# Designing a nanobody against Aedes aegypti AAEL012544-PA

Target, AAEL012544-PA from Aedes aegypti: MATADAKMNPSISSAGVQAGTPKTLNFGVFENYVAGDDFEVYEERMTQHFLLHDVPEERKVAFLLTPLGMDTYAILKKLLQPVNPSTKRYERLVLTLKRHFRQK

Starting nanobody, numbered sequentially along the chain: QVQLVETGGGSVQAGDSLTLSCAASERISSHVVLGWYRQVPGKEREPVAALDVSLDDPNYADSVEGRFTISRDNAKNTMYLRMSSLKPEDTAVYYCAAIATVSPLRLEDYWGQGTQVTVSS

Backbone model:
């Protein structure tokens, strides 16, 4: 476990020095998508994670894209080419992946 | 084997329009992105416009957004690229492709032979 606390003196962070201390936003860890899993179920569970950790709307795209894994991300890049997946709305990305993984 | 054949290339003046066609020898209905790519000699082939067949939702390179339109006619197994407001920098060999979105063991990519588009100042 790497801890930023080791570099920030706890006694410094306790009183008036806390003003201006860098913030670390932690929205938890979500499991990686495994190719072959039901993506609709995966997305439903991710929605619960957003609720549990108060993930703001503007973070949802990055939060979706991070645990996809290299293979699934590569598929998404092909599906959306030449546009970068990170520029798409969350709902569009979810629809794209749902449609892709429903195809037989 | 799927064969893709491009037609409609040619020489035009800046500001003109041109429509490219890509006829497929077989129906392509799933696990594919249909796209147009272009290549200038000495440079790598770059994507121009593409369409995920499952969503019929086109995407465009920034350099052509608002000027080019990709579409398809499923009854004719044909995809189109309507190019308007052409610029000299659009000069290239244009290829159509069907890019597999599944493992190569299940489906291969298919490419056309290319058609030249030349835009004069």

All structures and outcomes here are computed predictions, not measurements.

1. Against the starting design, our current lead, the Ala50Gly/Ile99Leu mutant likely loses on binding. Binder Ala50 in CDR2 rests against target Gln81, which glycine hardly reaches, and Ile99 in CDR3 gives up its faint contacts on becoming leucine. Binder Tyr37 also stops nestling against Gln81. Reduced support around that glutamine may outweigh a new salt bridge from binder Asp109 to target Lys78.

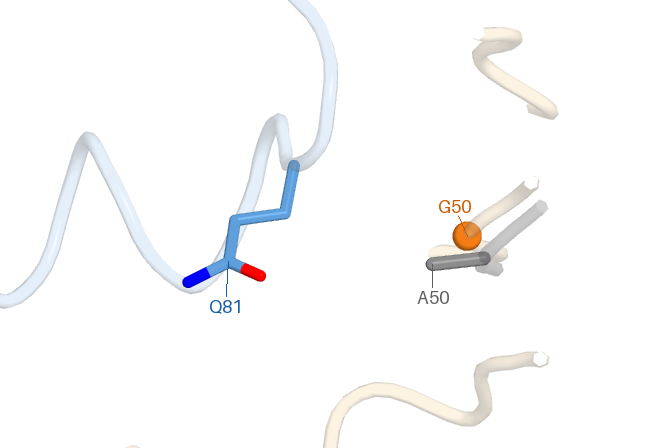
Ala50Gly beside target Gln81, with the old side chain in gray, the new one in orange and target residues in blue. Throughout, dashed lines are the polar contacts of just the one model drawn; only those that persist from model to model count as bonds in the text.

2. The His31Asn/Ala100Asn form of the binder is predicted to grip the target less tightly than the current lead. Binder His31 in CDR1 lies against and hydrogen bonds with target Gln103 and Lys104, whereas asparagine makes no lasting contact. In CDR3, Asn100 lacks the backbone hydrogen bond that Ala100 makes to target Lys78. Either mutation could be responsible.

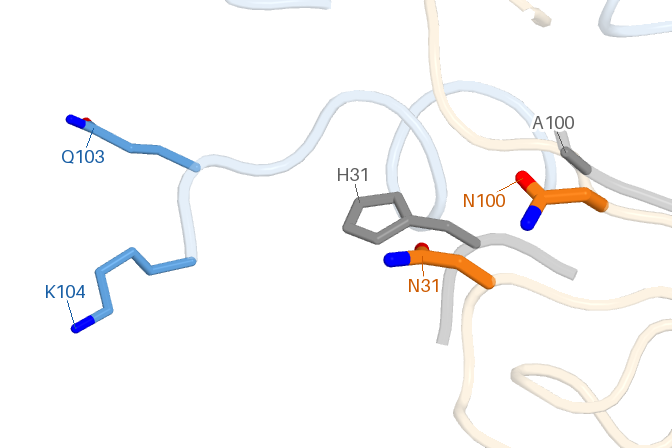
His31Asn and Ala100Asn, with target Gln103 and Lys104.

3. The Ser54Lys/Ile99Leu mutant should bind far less tightly than the current lead. The backbone of binder Ser54 in CDR2 hydrogen bonds to target Arg99, but the mutant has no reliable predicted placement. A lysine near that arginine could be repelled. Ile99Leu still allows a defined complex in mutant 1, which casts suspicion on Lys54 without isolating it.

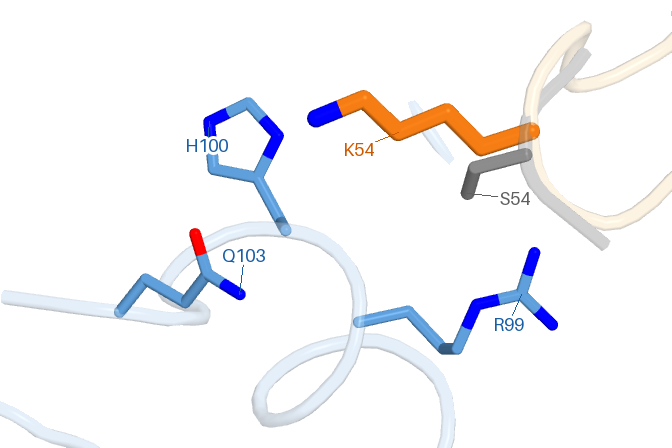
Ser54Lys near target Arg99, His100 and Gln103.

4. Once Leu55Phe and Asp57Gln are introduced in CDR2, the predicted interaction weakens. Binder Leu55 sits against Leu95, Thr96 and Arg99 of a target helix, while phenylalanine exchanges Thr96 for Arg92. Neutral Gln57 cannot keep the salt bridge from Asp57 to target Arg92, and binder Ser54 trades its bond to Arg99 for one to Gln103. The lost charge pair is a plausible cause, though the larger ring may contribute.

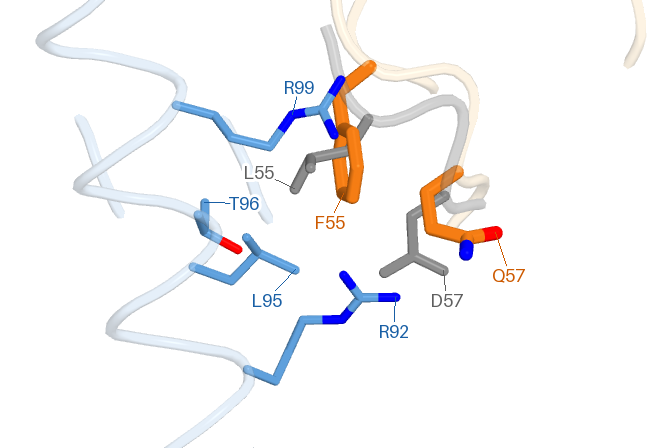
Leu55Phe and Asp57Gln, with target Arg92, Leu95, Thr96 and Arg99.

5. Against the current lead, Thr101Lys likely loses on binding by a wide margin. Binder Thr101 in CDR3 leans on target Leu79, and with lysine there the complex cannot be modelled with confidence. In this arrangement, a long, charged side chain may fit poorly beside a hydrophobic residue that neighbors the positive Lys78.

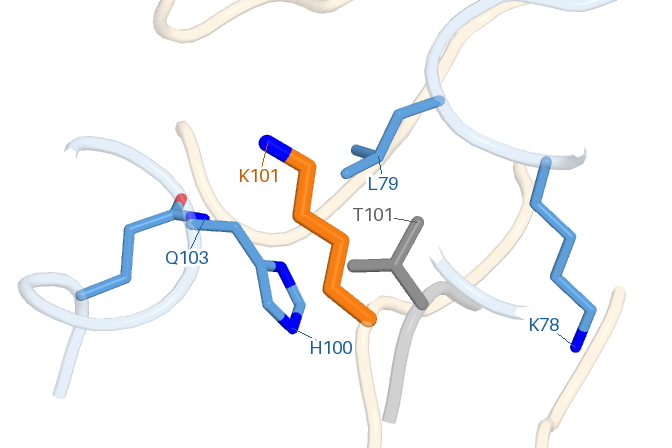
Thr101Lys laid onto the earlier design's pose, with target Lys78, Leu79, His100 and Gln103.

6. The Ser54Leu form is expected to grip the target less tightly than the current lead. Leucine keeps the backbone hydrogen bond to target Arg99 and adds nonpolar contact with it. Meanwhile, binder His31 gains contact with target His100 and no longer lies against Lys104. These contacts do not clearly explain the loss.

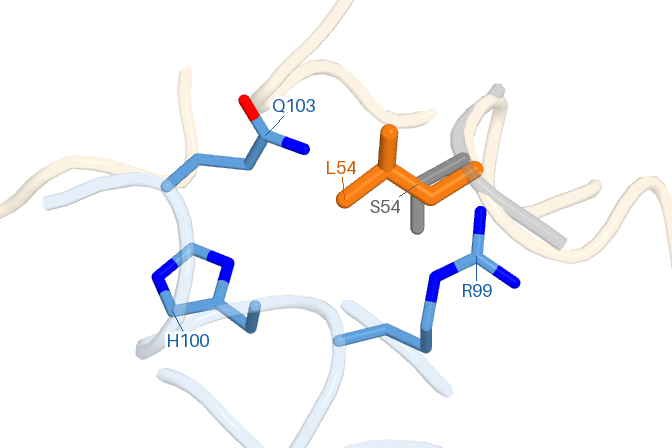
Ser54Leu beside target Arg99, His100 and Gln103.

7. The Val33Ile mutant should bind far less tightly than the current lead. Binder Val33 in CDR1 fits against target Leu79 and Gln81, and isoleucine touches both while also reaching Lys78. One extra methylene may crowd an already snug site, although the contacts alone do not establish this. Notice that touching more residues need not mean a better fit.

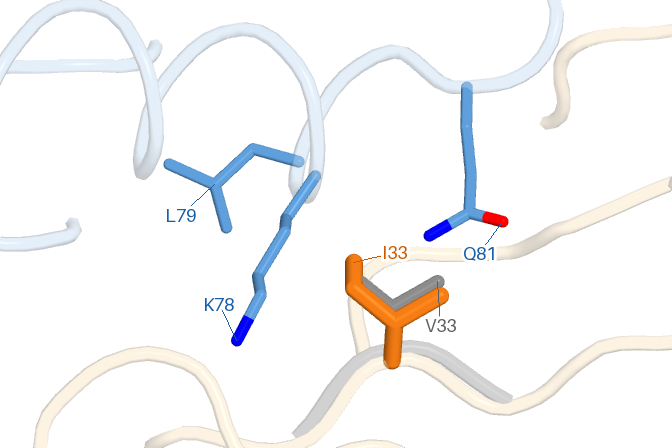
Val33Ile with target Lys78, Leu79 and Gln81.

8. Once His31Phe is introduced, the predicted interaction strengthens, and this mutant becomes the current lead. Phenylalanine gives up the histidine's contacts with target Gln103 and Lys104 and finds no stable partner. Elsewhere, binder Val32 meets target Leu79, Leu55 meets Arg92, and Asp57 forms a salt bridge with Lys88. Binder Asn59, Ala100 and Thr101 lose contacts with target Leu80, Lys78 and Leu79, respectively. The benefit seems to come indirectly, from a reseating of the binder. Simply removing the histidine may not suffice, since Asn31 also sheds those contacts in the losing mutant 2.

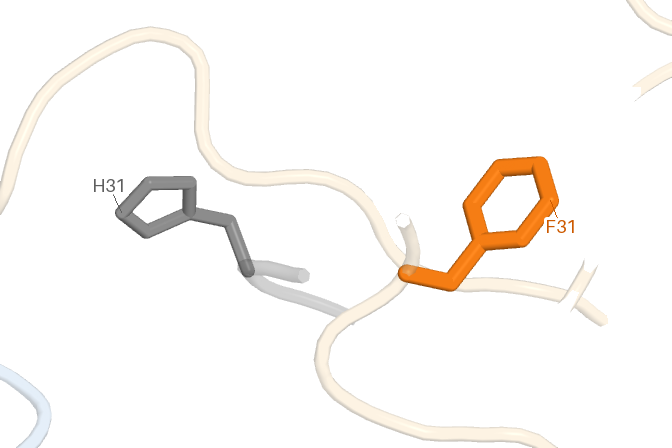
His31Phe, with the old binder laid onto the new pose and no target residue close enough to be drawn.

9. Against the current lead, Thr101Lys likely wins on binding and is carried forward. Binder Thr101 now only grazes target His100. The longer lysine lies along that histidine and hydrogen bonds to its backbone, although binder Leu55 loses touch with target Arg92. Compare mutant 5, which differs only at position 31. Phe31 apparently moves position 101 away from target Leu79 to a place where lysine's reach is useful.

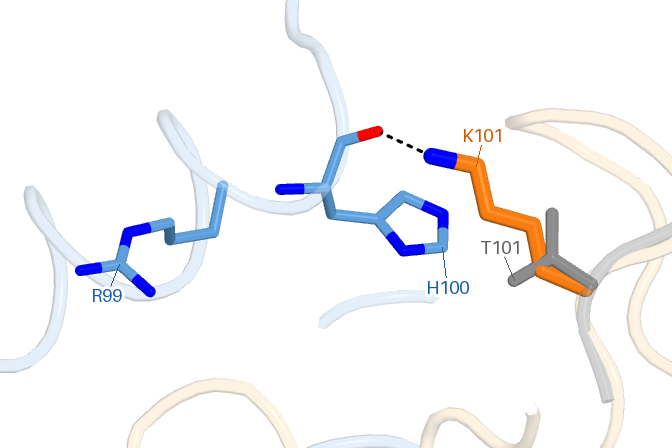
Thr101Lys with target Arg99 and His100.

10. The Ser54Asp form is predicted to grip the target about as tightly as the current lead, which stays. Aspartate might seem a natural partner for target Arg99, but no salt bridge appears. The serine's backbone hydrogen bond gives way to a glancing contact, with no evident cost.

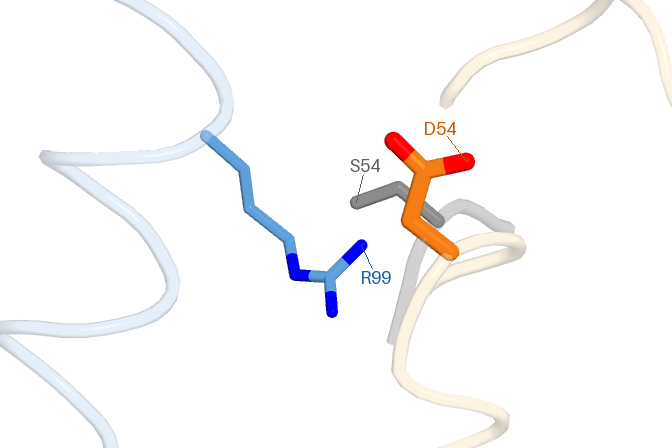
Ser54Asp beside target Arg99.

11. The Ser54Gly mutant should bind about as well as the current lead, and it is not kept. Glycine also drops the hydrogen bond and only brushes target Arg99. We can infer that neither the serine side chain nor that bond matters much in this background.

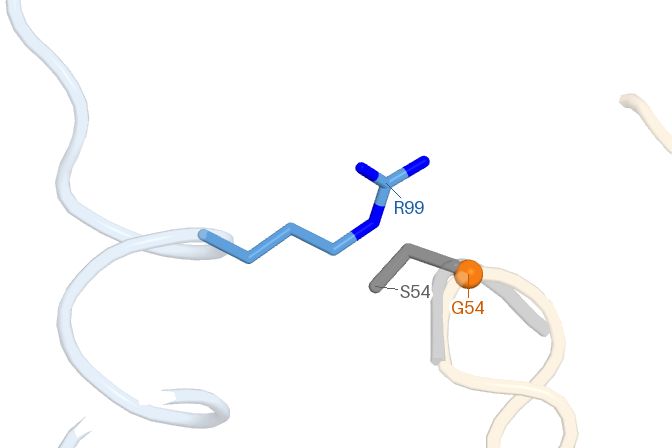
Ser54Gly beside target Arg99.

12. Once Val32Ala and Asp52Leu are introduced, the predicted interaction strengthens, giving a new current lead. In CDR1, alanine largely gives up the valine's contact with target Leu79. In CDR2, Asp52 scarcely meets target Leu79 and Thr96, whereas leucine settles against both. Binder Ser54 also draws against target Arg99, while Asp57 loses some contact with Arg92 but keeps the salt bridge. Replacing a carboxylate with a hydrocarbon beside a hydrophobic patch plausibly explains the gain, but the two mutations arrive together.

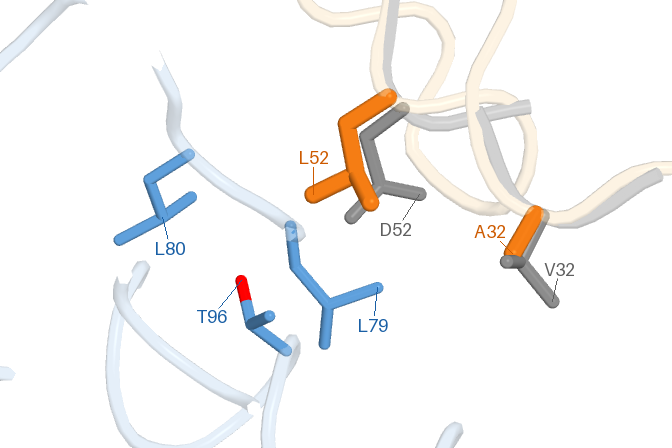
Asp52Leu and Val32Ala, with target Leu79, Leu80 and Thr96.

13. Against the current lead, Ser30Gly/Ala32Val likely ties on binding, so neither mutation is retained. Binder position 30 in CDR1 has no persistent target contact as serine or glycine. Restoring Val32 restores its contact with target Leu79 without a net benefit. This points toward Leu52 as the source of the preceding gain, provided Gly30 is not masking an effect.

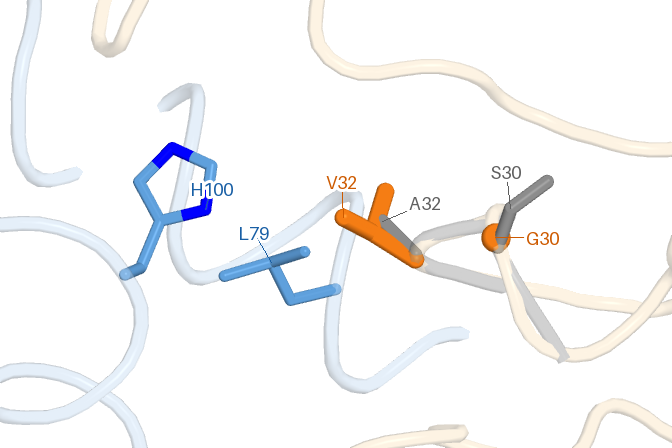
Ala32Val and Ser30Gly, with target Leu79 and His100.

14. The Leu105Met form is expected to grip the target about as tightly as the current lead, which remains in place. Binder Leu105 in CDR3 rests on target Ala35 and Phe101. Methionine keeps both and reaches Gly36, Asp71 and Ile75 as well. The cost of ordering a more flexible side chain may offset its wider reach.

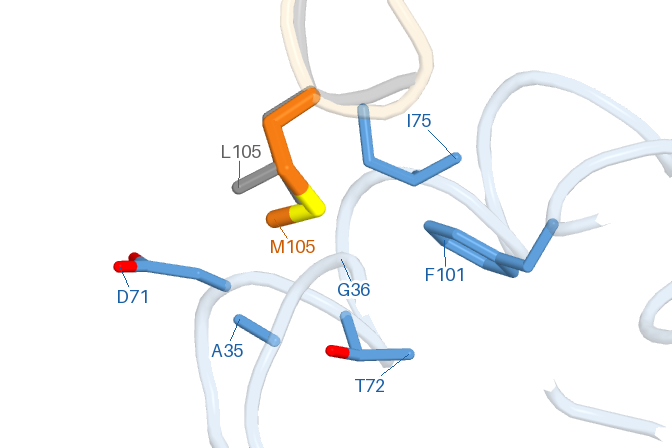
Leu105Met among target Ala35, Gly36, Asp71, Thr72, Ile75 and Phe101.

15. The Ile99Gln/Lys101Ser mutant should bind far less tightly than the current lead. Binder Ile99 lies against target Lys78, whereas glutamine instead hydrogen bonds to Gln81. Serine at binder position 101 loses both the lysine's hydrogen bond and its close fit with target His100. Binder Leu107 also leaves target Ile75, and the salt bridge from binder Asp109 to Lys78 breaks. CDR3 seems to loosen as a whole, and we cannot apportion the loss between the mutations.

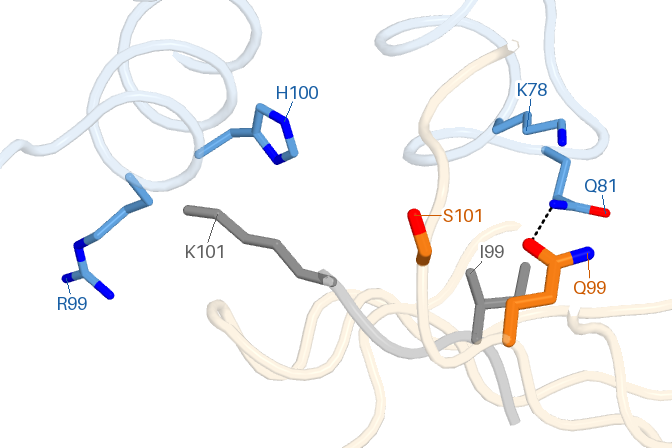
Ile99Gln and Lys101Ser, with target Lys78, Gln81, Arg99 and His100.

16. Once Ser54Phe and Pro58Thr are introduced in CDR2, the predicted interaction stays about the same, and the current lead stands. Phenylalanine keeps the serine's contacts with target Arg99, including the backbone hydrogen bond, and spreads onto Thr96 and His100. Binder position 58 has no lasting target contact either way. The added surface brings no net gain, though Thr58 could hide a small effect.

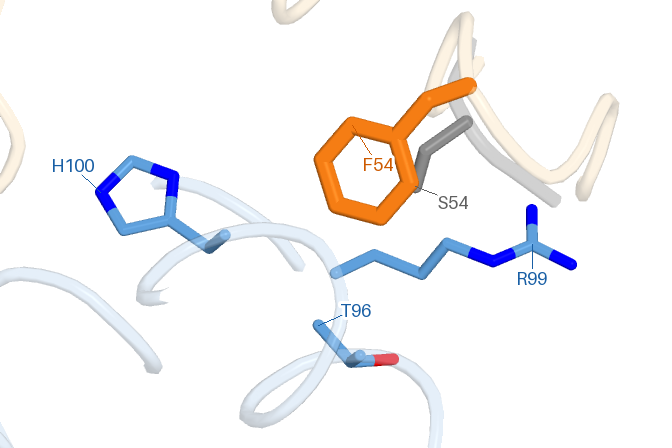
Ser54Phe with target Thr96, Arg99 and His100.

The best design overall is mutant 12, which carries His31Phe, Val32Ala, Asp52Leu and Thr101Lys. Its interface is modelled with confidence, and it is predicted to bind far better than the starting nanobody.

Final sequence: QVQLVETGGGSVQAGDSLTLSCAASERISSFAVLGWYRQVPGKEREPVAALLVSLDDPNYADSVEGRFTISRDNAKNTMYLRMSSLKPEDTAVYYCAAIAKVSPLRLEDYWGQGTQVTVSS

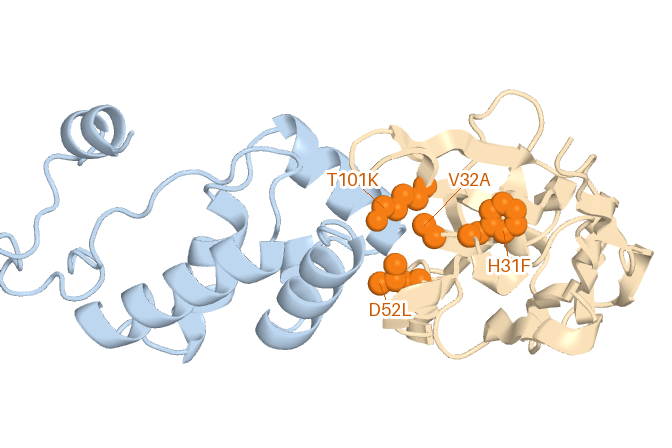
The whole final complex, with the target in pale blue, the binder in pale orange and side chains that differ from the start as orange spheres.

What does this target want? The predictions favor closely fitted nonpolar side chains on its helices: binder Val33 and Leu52 at target Leu79, and binder Leu55 along Leu95, Thr96 and Arg99. In CDR3, binder Ile99 and Leu107 cover target Lys78 and Ile75, while Pro104 and a leucine or methionine at 105 meet Phe101. Around these, the modelled interface uses acidic binder residues, Asp57 and Asp109, to pair with target Arg92 and Lys78. Binder Tyr37, Pro47 and Asn59 hold the target loop at Gln81, Pro82, Val83 and Lys88. Phenylalanine is favored at binder position 31, apparently indirectly, and with it a lysine at 101 that reaches target His100.

The predictions argue against enlarging binder Val33 to isoleucine and against using Lys101 while His31 remains. They also disfavor the paired changes that remove Ala50 and Ile99, Leu55 and Asp57, or Ile99 and Lys101. Binder position 54 offers little to gain: aspartate, glycine and phenylalanine are tolerated in later leads, while leucine and possibly lysine harm the starting design. Above all, the predictions favor judging each side chain in the pose it occupies, since extra contact alone often brings no improvement.